Scientist: The target is a DUF1273 domain-containing protein from Bacillota. Its site is a mostly helical surface with an adjoining loop, and the binder is a 66-residue minibinder.

Target sequence: MRKDITEYKMATITGRQLKIEQTELPENIRRVAFTGHRDLKKYPDFSALKLYEAAEKCILRGAKEFYCGMARGFDLLAGECVLSLKKLYPDIKLVAYIPFETQYETMTDEEIARYMHLKDCADPLLSETFFDSYVRWCMTYRDDRLVEKADVLIAFLREEKGGTAYTVKKFLRKKGDAVLYV

Starting binder: QPYYYSPELLFDPLIIYKQMERQGDPGAPELKELAEYFQNTLFNSDDPEKKEEALQEVLEVIEANQ

Here is the predicted structure of the unmutated complex.
């Protein structure tokens, strides 16, 4: 029942008919990107198990690089999932795509500690900070870079508008239908 | 330095669960339930003592499976 509601909502949000349960993944995956909402308290149906399973599925199909936008909420959990999986799959890399240097400035102390830990553990050669300070388009610029890099997108999508919906819609238009909805 | 605010520990017991599941270990369902209980407690409880108790239970399982 809840699964059926999620499929309907995601199809409505993206404006496309999606076969979430039967989404085909490429046999050879290299790069995965994450996208999801910043305020997880609004969405009590978040499942760490589903996130873990989606990421591990990609790893078992060859994924090595996991691109994280480093926003509060889903992004921080996604990065932490990658660090945990790295204990089993040491060759995978967390890649931090930071829209501007002080992205963390509005986070709580706990969130900043998590953010800084993830940043310290992220691959320094692949990771990027795109702007020195906030500019109006920095989030969209970062999201576009995630879409460009990703072979597969792991998405925590529950709203028709916002950055998550933008990123998913752009990926579907530009890259294809390899989206894992968690 | 209690671990009840460390979300990395949200995923570590899931790794153990999936390994047990693949091996057909009959303990896998109980570990899954513990991991889900810990996630729910961490995200939804306001009681720090309850969070600490759930964390200790998860840590004991992690140590027992190392």
């Amino acid at each position: 029942m809840r699964k059926d509601i999620t499929e309907y909502k995601m199809a409505t949000i993206t404006g496309r008919q999606l076969k979430i349960e039967q989404t085909e993944l490429p046999e050879n995956i290299r790069r995965v990107a994450f996208t999801g909402h910043r305020d997880l308290k609004k969405y009590p149906d978040f499942s760490a198990l589903k996130l873990y399973e989606a990421a591990e599925k990609c790893i078992l199909r060859g994924a090595k690089e996991f691109y994280c936008g480093m926003a509060r909420g889903f992004d921080l959990l996604a990065g932490e999932c990658v660090l945990s999986l790295k204990k089993l799959y040491p060759d995978i890399k967390l890649v931090a795509y930071i829209p501007f240097e002080t992205q963390y400035e509005t986070m709580t102390d706990e969130e900043i500690a998590r953010y800084m830990h993830l940043k310290d553990c992220a691959d320094p050669l692949l990771s990027e900070t795109f702007f020195d300070s906030y500019v109006r388009w920095c989030m969209t610029y970062r999201d576009d870079r995630l879409v460009e890099k990703a072979d597969v997108l792991i998405a925590f999508l529950r709203e028709e508008k916002g950055g998550t919906a933008y990123t998913v819609k752009k990926f579907l238009r530009k890259k294809g239908d390899a989206v894992l909805y968690v | 330095q209690p671990y009840y605010y460390s979300p990395e520990l949200l995923f570590d017991p899931l790794i153990i669960y999936k390994q047990m599941e693949r091996q057909g270990d009959p303990g896998a369902p109980e570990l899954k339930e513990l991991a889900e209980y810990f996630q729910n407690t961490l995200f939804n409880s306001d009681d720090p003592e309850k969070k600490e108790e759930a964390l200790q239970e998860v840590l004991e399982v992690i140590e027992a499976n190392q």

How do they meet?

Colleague: Every structure and outcome here reflects a computed prediction, not an experiment. On the binder's first helix, F11 sits among target A48, L51, L77, E80 and C81, while L14 and I15 lean on target Y52. Binder D12, K18 and R22 form salt bridges with target K87, E53 and E56, respectively. From the second helix, Q39 hydrogen-bonds to the backbone of target F46 and A48.

Scientist: What does F43L, in the binder's second helix, do?

Colleague: The mutant ranks about the same, so the starting design remains the running best. Leucine covers target F46 and L77 as phenylalanine does, suggesting either hydrophobic side chain fits. A new salt bridge from binder D46 to target K41 brings no clear gain.

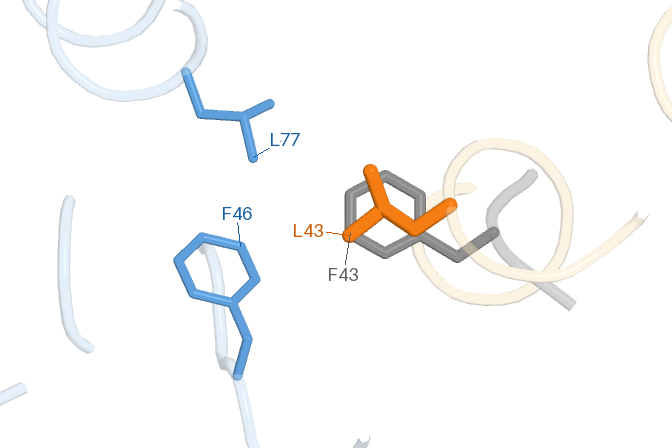
Binder F43L beside target F46 and L77, with the old side chain gray, the new one orange and target residues blue. Here and below, any dashes link polar atoms that lie close in one sampled model; the text counts only contacts that most of the models share.

Scientist: And P7F, in the first helix?

Colleague: The modelled interaction gets stronger, making this the running best. Proline touches only target E80, whereas phenylalanine also reaches L77, E110 and R114. The ring may benefit from covering the leucine and the carbon stems of those charged residues. Binder E8 also gains a hydrogen bond to target H117.

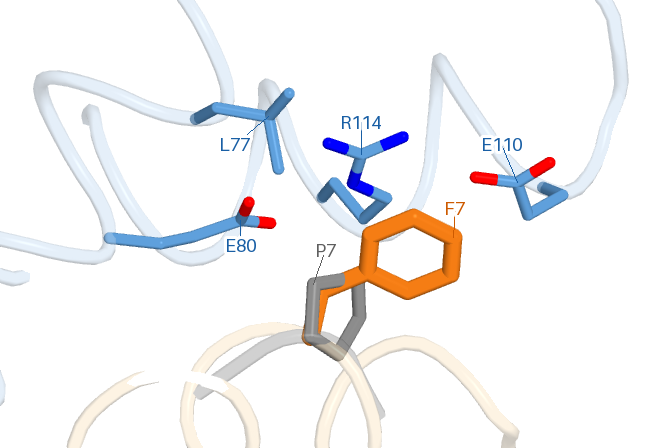
Binder P7F with target L77, E80, E110 and R114.

Scientist: What about Y17H, further along that helix?

Colleague: It ranks worse and is dropped. Tyrosine rests against target L49, while histidine finds no lasting contact. The smaller, more polar ring is probably a poorer partner for leucine.

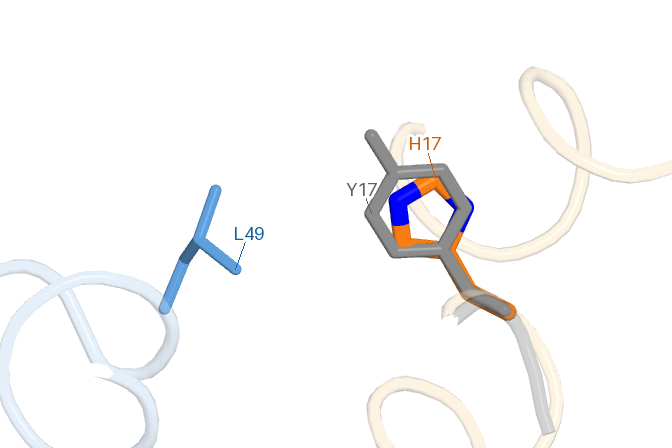
Binder Y17H near target L49.

Scientist: How does F7E fare?

Colleague: The predicted interaction weakens, so F7 stays. Of the ring's target partners, glutamate keeps only E80, and binder E8 loses its hydrogen bond to target H117. A negative charge near target E80 and E110 is plausibly repelled.

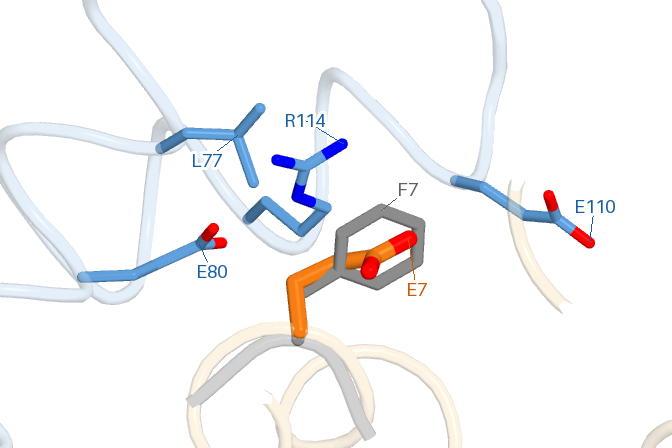
Binder F7E with target L77, E80, E110 and R114.

Scientist: What happens with N44M, in the second helix?

Colleague: The ranking holds level, and the swap is not kept. Asparagine has no steady partner in this design. Methionine reaches target P44 in the loop, but that nonpolar contact seems to add little.

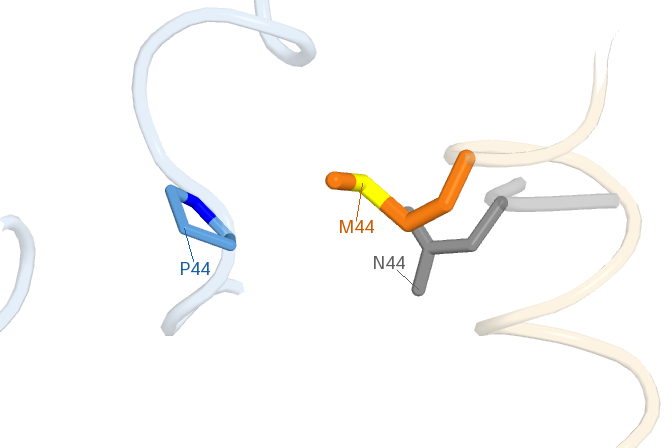
Binder N44M beside target P44.

Scientist: And Y4H, in the binder's opening loop?

Colleague: There is no real change, so Y4 stays. Tyrosine lies against target A113 and histidine gives that up, which suggests the contact is dispensable.

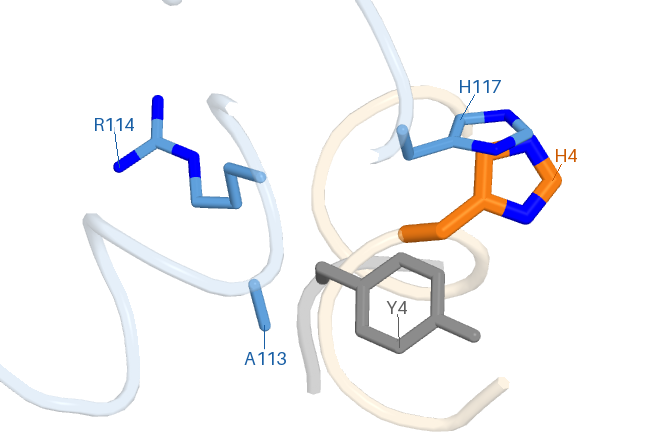
Binder Y4H near target A113, R114 and H117.

Scientist: What comes of F7M/E8D/L14N, all in the first helix?

Colleague: This mutant ranks far worse and is discarded. It cannot be placed reliably on the target, so its contacts are unknown. In the running best, F7 covers the patch around target L77, E8 makes polar links to target K87 and H117, and L14 nestles against target A48, L49 and Y52. A shorter acid may fall short, and asparagine may suit that nonpolar patch poorly, but no swap can be singled out.

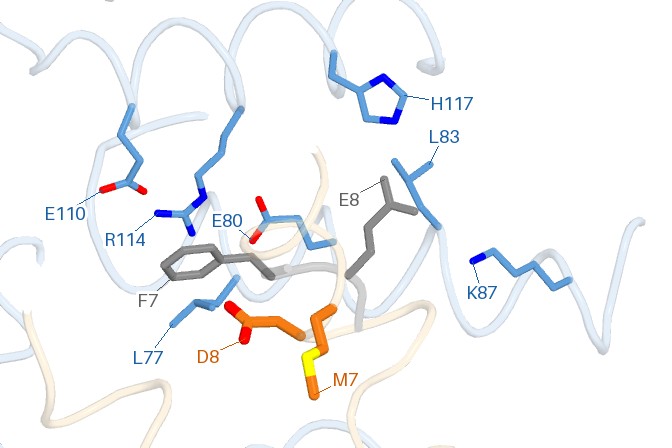
Binder E8D and F7M, overlaid on the earlier design's pose, with target L77, E80, K87, R114 and H117.

Scientist: How about F7G/L14I/Q39N, spanning both helices?

Colleague: It ranks better and becomes the running best. Glycine only grazes target L77, E80 and R114, so a ring at binder position 7 is not essential. Isoleucine retains target A48, L49 and Y52, and the shorter amide of N39 still bonds to the backbone of target F46 and A48. Binder N44 now hydrogen-bonds to the backbone of target P44, and binder F43 reaches target L40. The second helix may fit the target loop more closely, though the credit belongs to the set.

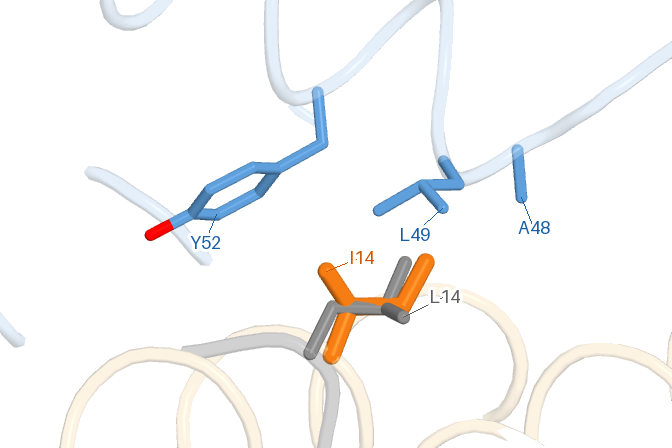
Binder L14I with target A48, L49 and Y52.

Scientist: What does K18H do in the first helix?

Colleague: The modelled interaction gets weaker, and lysine is retained. Both side chains touch target Y52 and E53, but histidine offers E53 a hydrogen bond in place of a salt bridge. As histidine is mostly uncharged, the lost charge pairing is the likely cost.

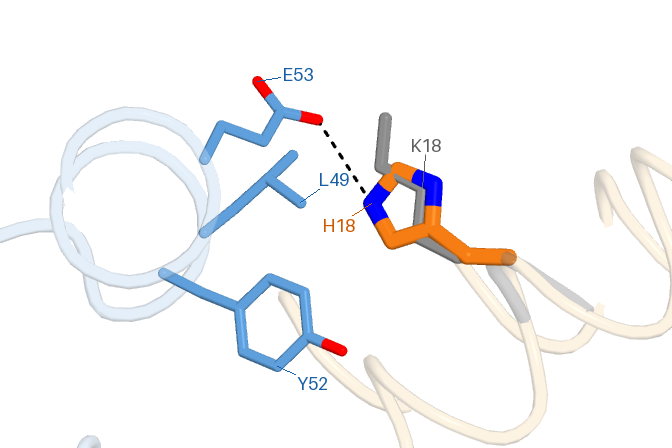
Binder K18H with target L49, Y52 and E53.

Scientist: And F11I/R22N/N44E?

Colleague: That one ranks far worse and is set aside, with no trustworthy placement on the target. It removes the F11 ring from its pocket around target A48 and C81, the R22 charge facing target E56, and the N44 amide beside the backbone of target P44. Any of these losses could matter, and their effects cannot be separated.

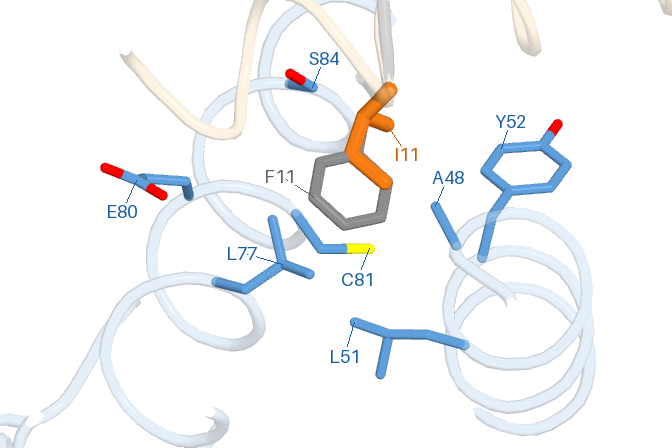
Binder F11I among target A48, L51, Y52, L77, E80, C81 and S84.

Scientist: What about Y5F/Y17F, removing hydroxyls in the opening loop and first helix?

Colleague: The result is about even, and both tyrosines stay. Binder Y5 brushes target R114, while F5 settles against target E110. At binder position 17, a faint touch on target L49 becomes firmer. Neither hydroxyl looks important.

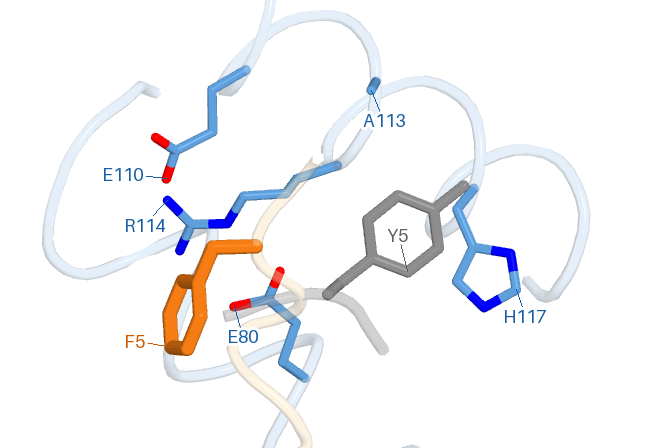
Binder Y5F near target E80, E110, A113, R114 and H117.

Scientist: How does F43L fare on the present running best?

Colleague: Here the modelled interaction gets stronger, and the swap is carried forward. Leucine keeps target F46 and L77 and gives up the ring's contact with target L40, which does not explain a gain. Since the same swap is neutral in the starting design, its value seems to depend on context, perhaps on binder N39 a helical turn away.

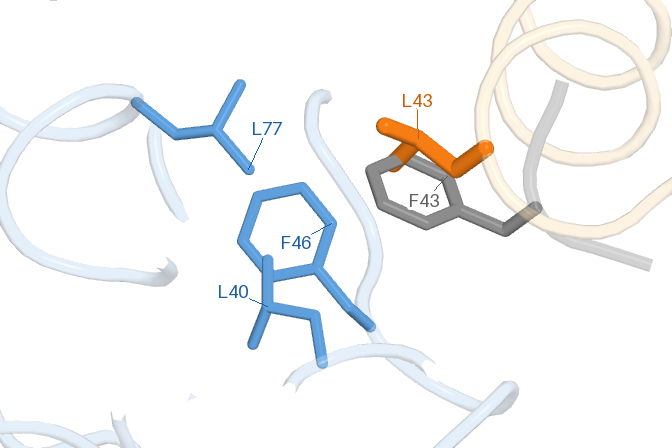
Binder F43L with target L40, F46 and L77.

Scientist: What follows from S6I/G7F/E8I, where the first helix begins?

Colleague: The ranking hardly moves, so none is kept. I6 loses serine's faint touch on target R114, while F7 lies against target E110 and R114. I8 keeps target E80 but loses L83 and the salt bridge to K87. Gains and losses may cancel.

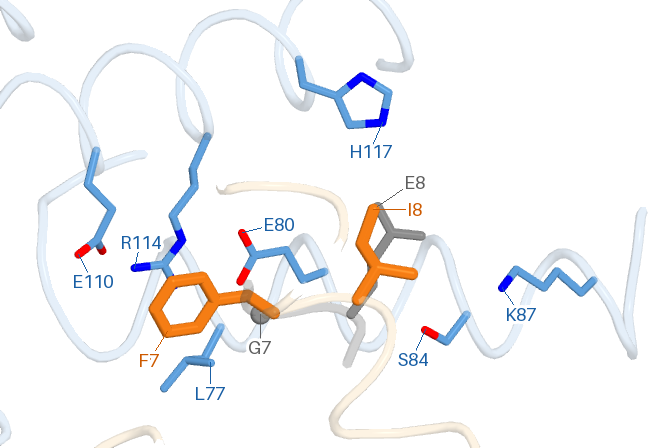
Binder E8I and G7F with target L77, E80, K87, E110 and R114.

Scientist: And Y4D/N39T?

Colleague: The predicted interaction is far weaker, and the running best stands. Neither residue at binder position 4 holds the target steadily here. Threonine touches target A48 but lacks asparagine's bonds to the backbone of target F46 and A48. The binder shifts, and its E8 loses target E80, L83 and K87. Those backbone bonds probably help set the pose, although the added charge at position 4 could also contribute.

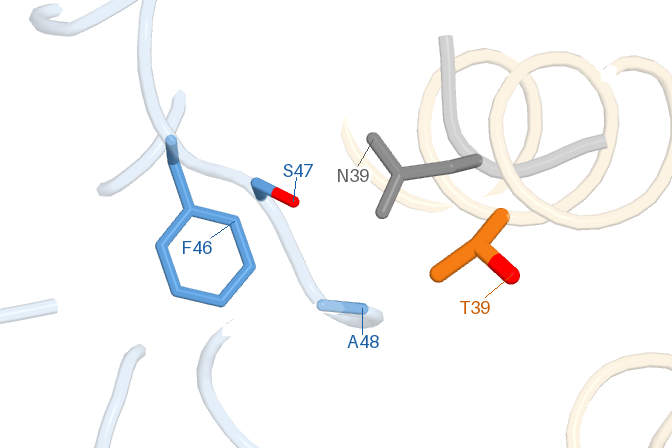
Binder N39T with target F46, S47 and A48.

Scientist: What do I16L/M20K do in the first helix?

Colleague: Together they rank better, giving a new running best. Neither position has a steady target contact before or after, so direct contacts do not explain it. Elsewhere, binder L10 meets target A48 and binder D46 pairs with target K41, while binder E8 loses its bridge to target K87. Binder F11 trades target L51 and L77 for S84. An indirect effect is possible, since leucine favors helices more than isoleucine does and lysine suits exposure to water.

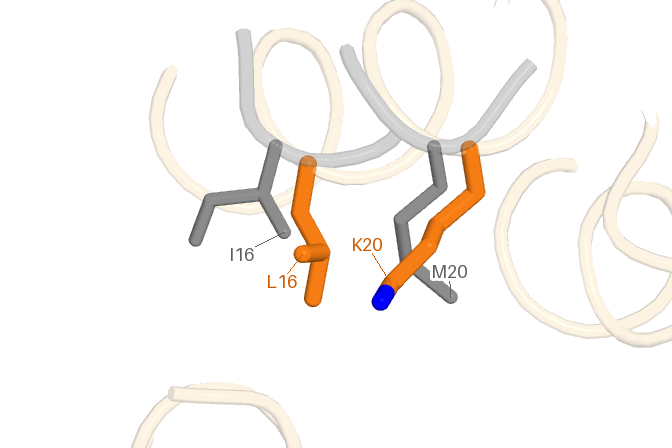
Binder I16L and M20K, with no target residue close enough to be drawn.

Scientist: How about Q19R/N40Y/N44M?

Colleague: The mutant ranks worse and is not kept. Binder position 19 stays clear of the target, and Y40 only skims target P44. M44 touches target K41 and P44 but forfeits asparagine's backbone hydrogen bond, and binder R22 loses its salt bridge to target E56. These polar losses may outweigh the added contact.

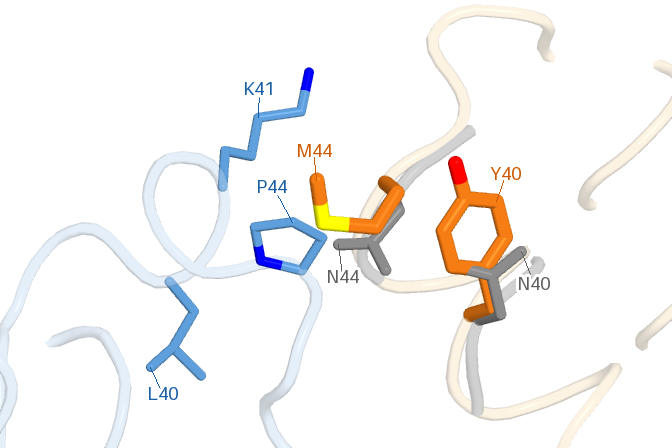
Binder N44M and N40Y with target L40, K41 and P44.

Scientist: And E36L/N44M, both in the second helix?

Colleague: The modelled interaction gets much weaker, so both are dropped. L36 loses glutamate's slight contact with target L49. M44 lies against target L40 and P44, again without the hydrogen bond. N44M alone is neutral in the earlier design that lacks this bond, which fits the idea that it matters once formed. Still, E36L may share the blame.

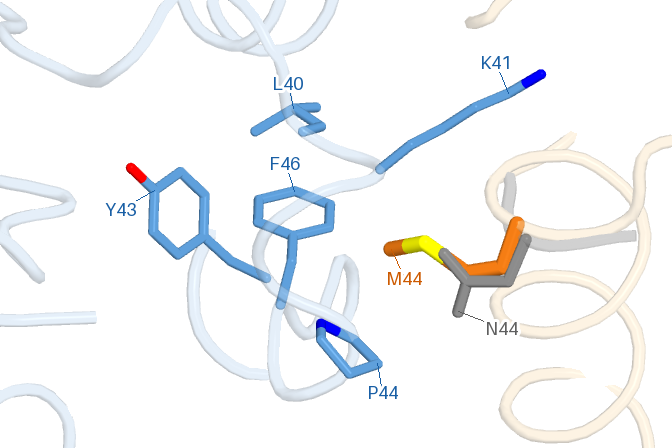
Binder N44M with target L40, K41, Y43, P44 and F46.

Scientist: Which design is best overall?

Colleague: The one carrying P7G/L14I/I16L/M20K/Q39N/F43L relative to the start. It ranks far better than the starting design, and its interface is predicted with confidence.

Final binder: QPYYYSGELLFDPIILYKQKERQGDPGAPELKELAEYFNNTLLNSDDPEKKEEALQEVLEVIEANQ

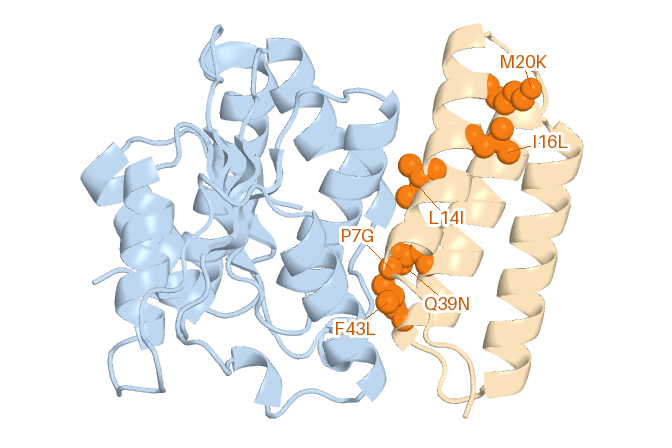
The whole final complex, with the target pale blue, the binder pale orange and side chains that differ from the start as orange spheres.

Scientist: So what does this target want from a binder?

Colleague: The predictions favor a hydrophobic face on the first helix. Binder F11 sits among target A48, Y52, E80, C81 and S84, aliphatic residues at 14 and 15 meet target Y52, and tyrosine or phenylalanine at 17 covers target L49. Complementary charges surround that face, with binder K18 facing target E53 and, less directly tested, binder D12 and R22 facing target K87 and E56.

On the second helix, they favor amides at 39 and 44 that hydrogen-bond to the target's backbone, with leucine at 43 against target F46 and L77. The binder's opening loop seems more forgiving, and position 7 accommodates phenylalanine or, alongside other swaps, glycine.

They disfavor glutamate at binder position 7 and histidine at 17 or 18. On the less certain evidence of combined swaps, they also argue against removing the ring at 11, making 14 polar, or giving up the backbone hydrogen bonds from 39 and 44.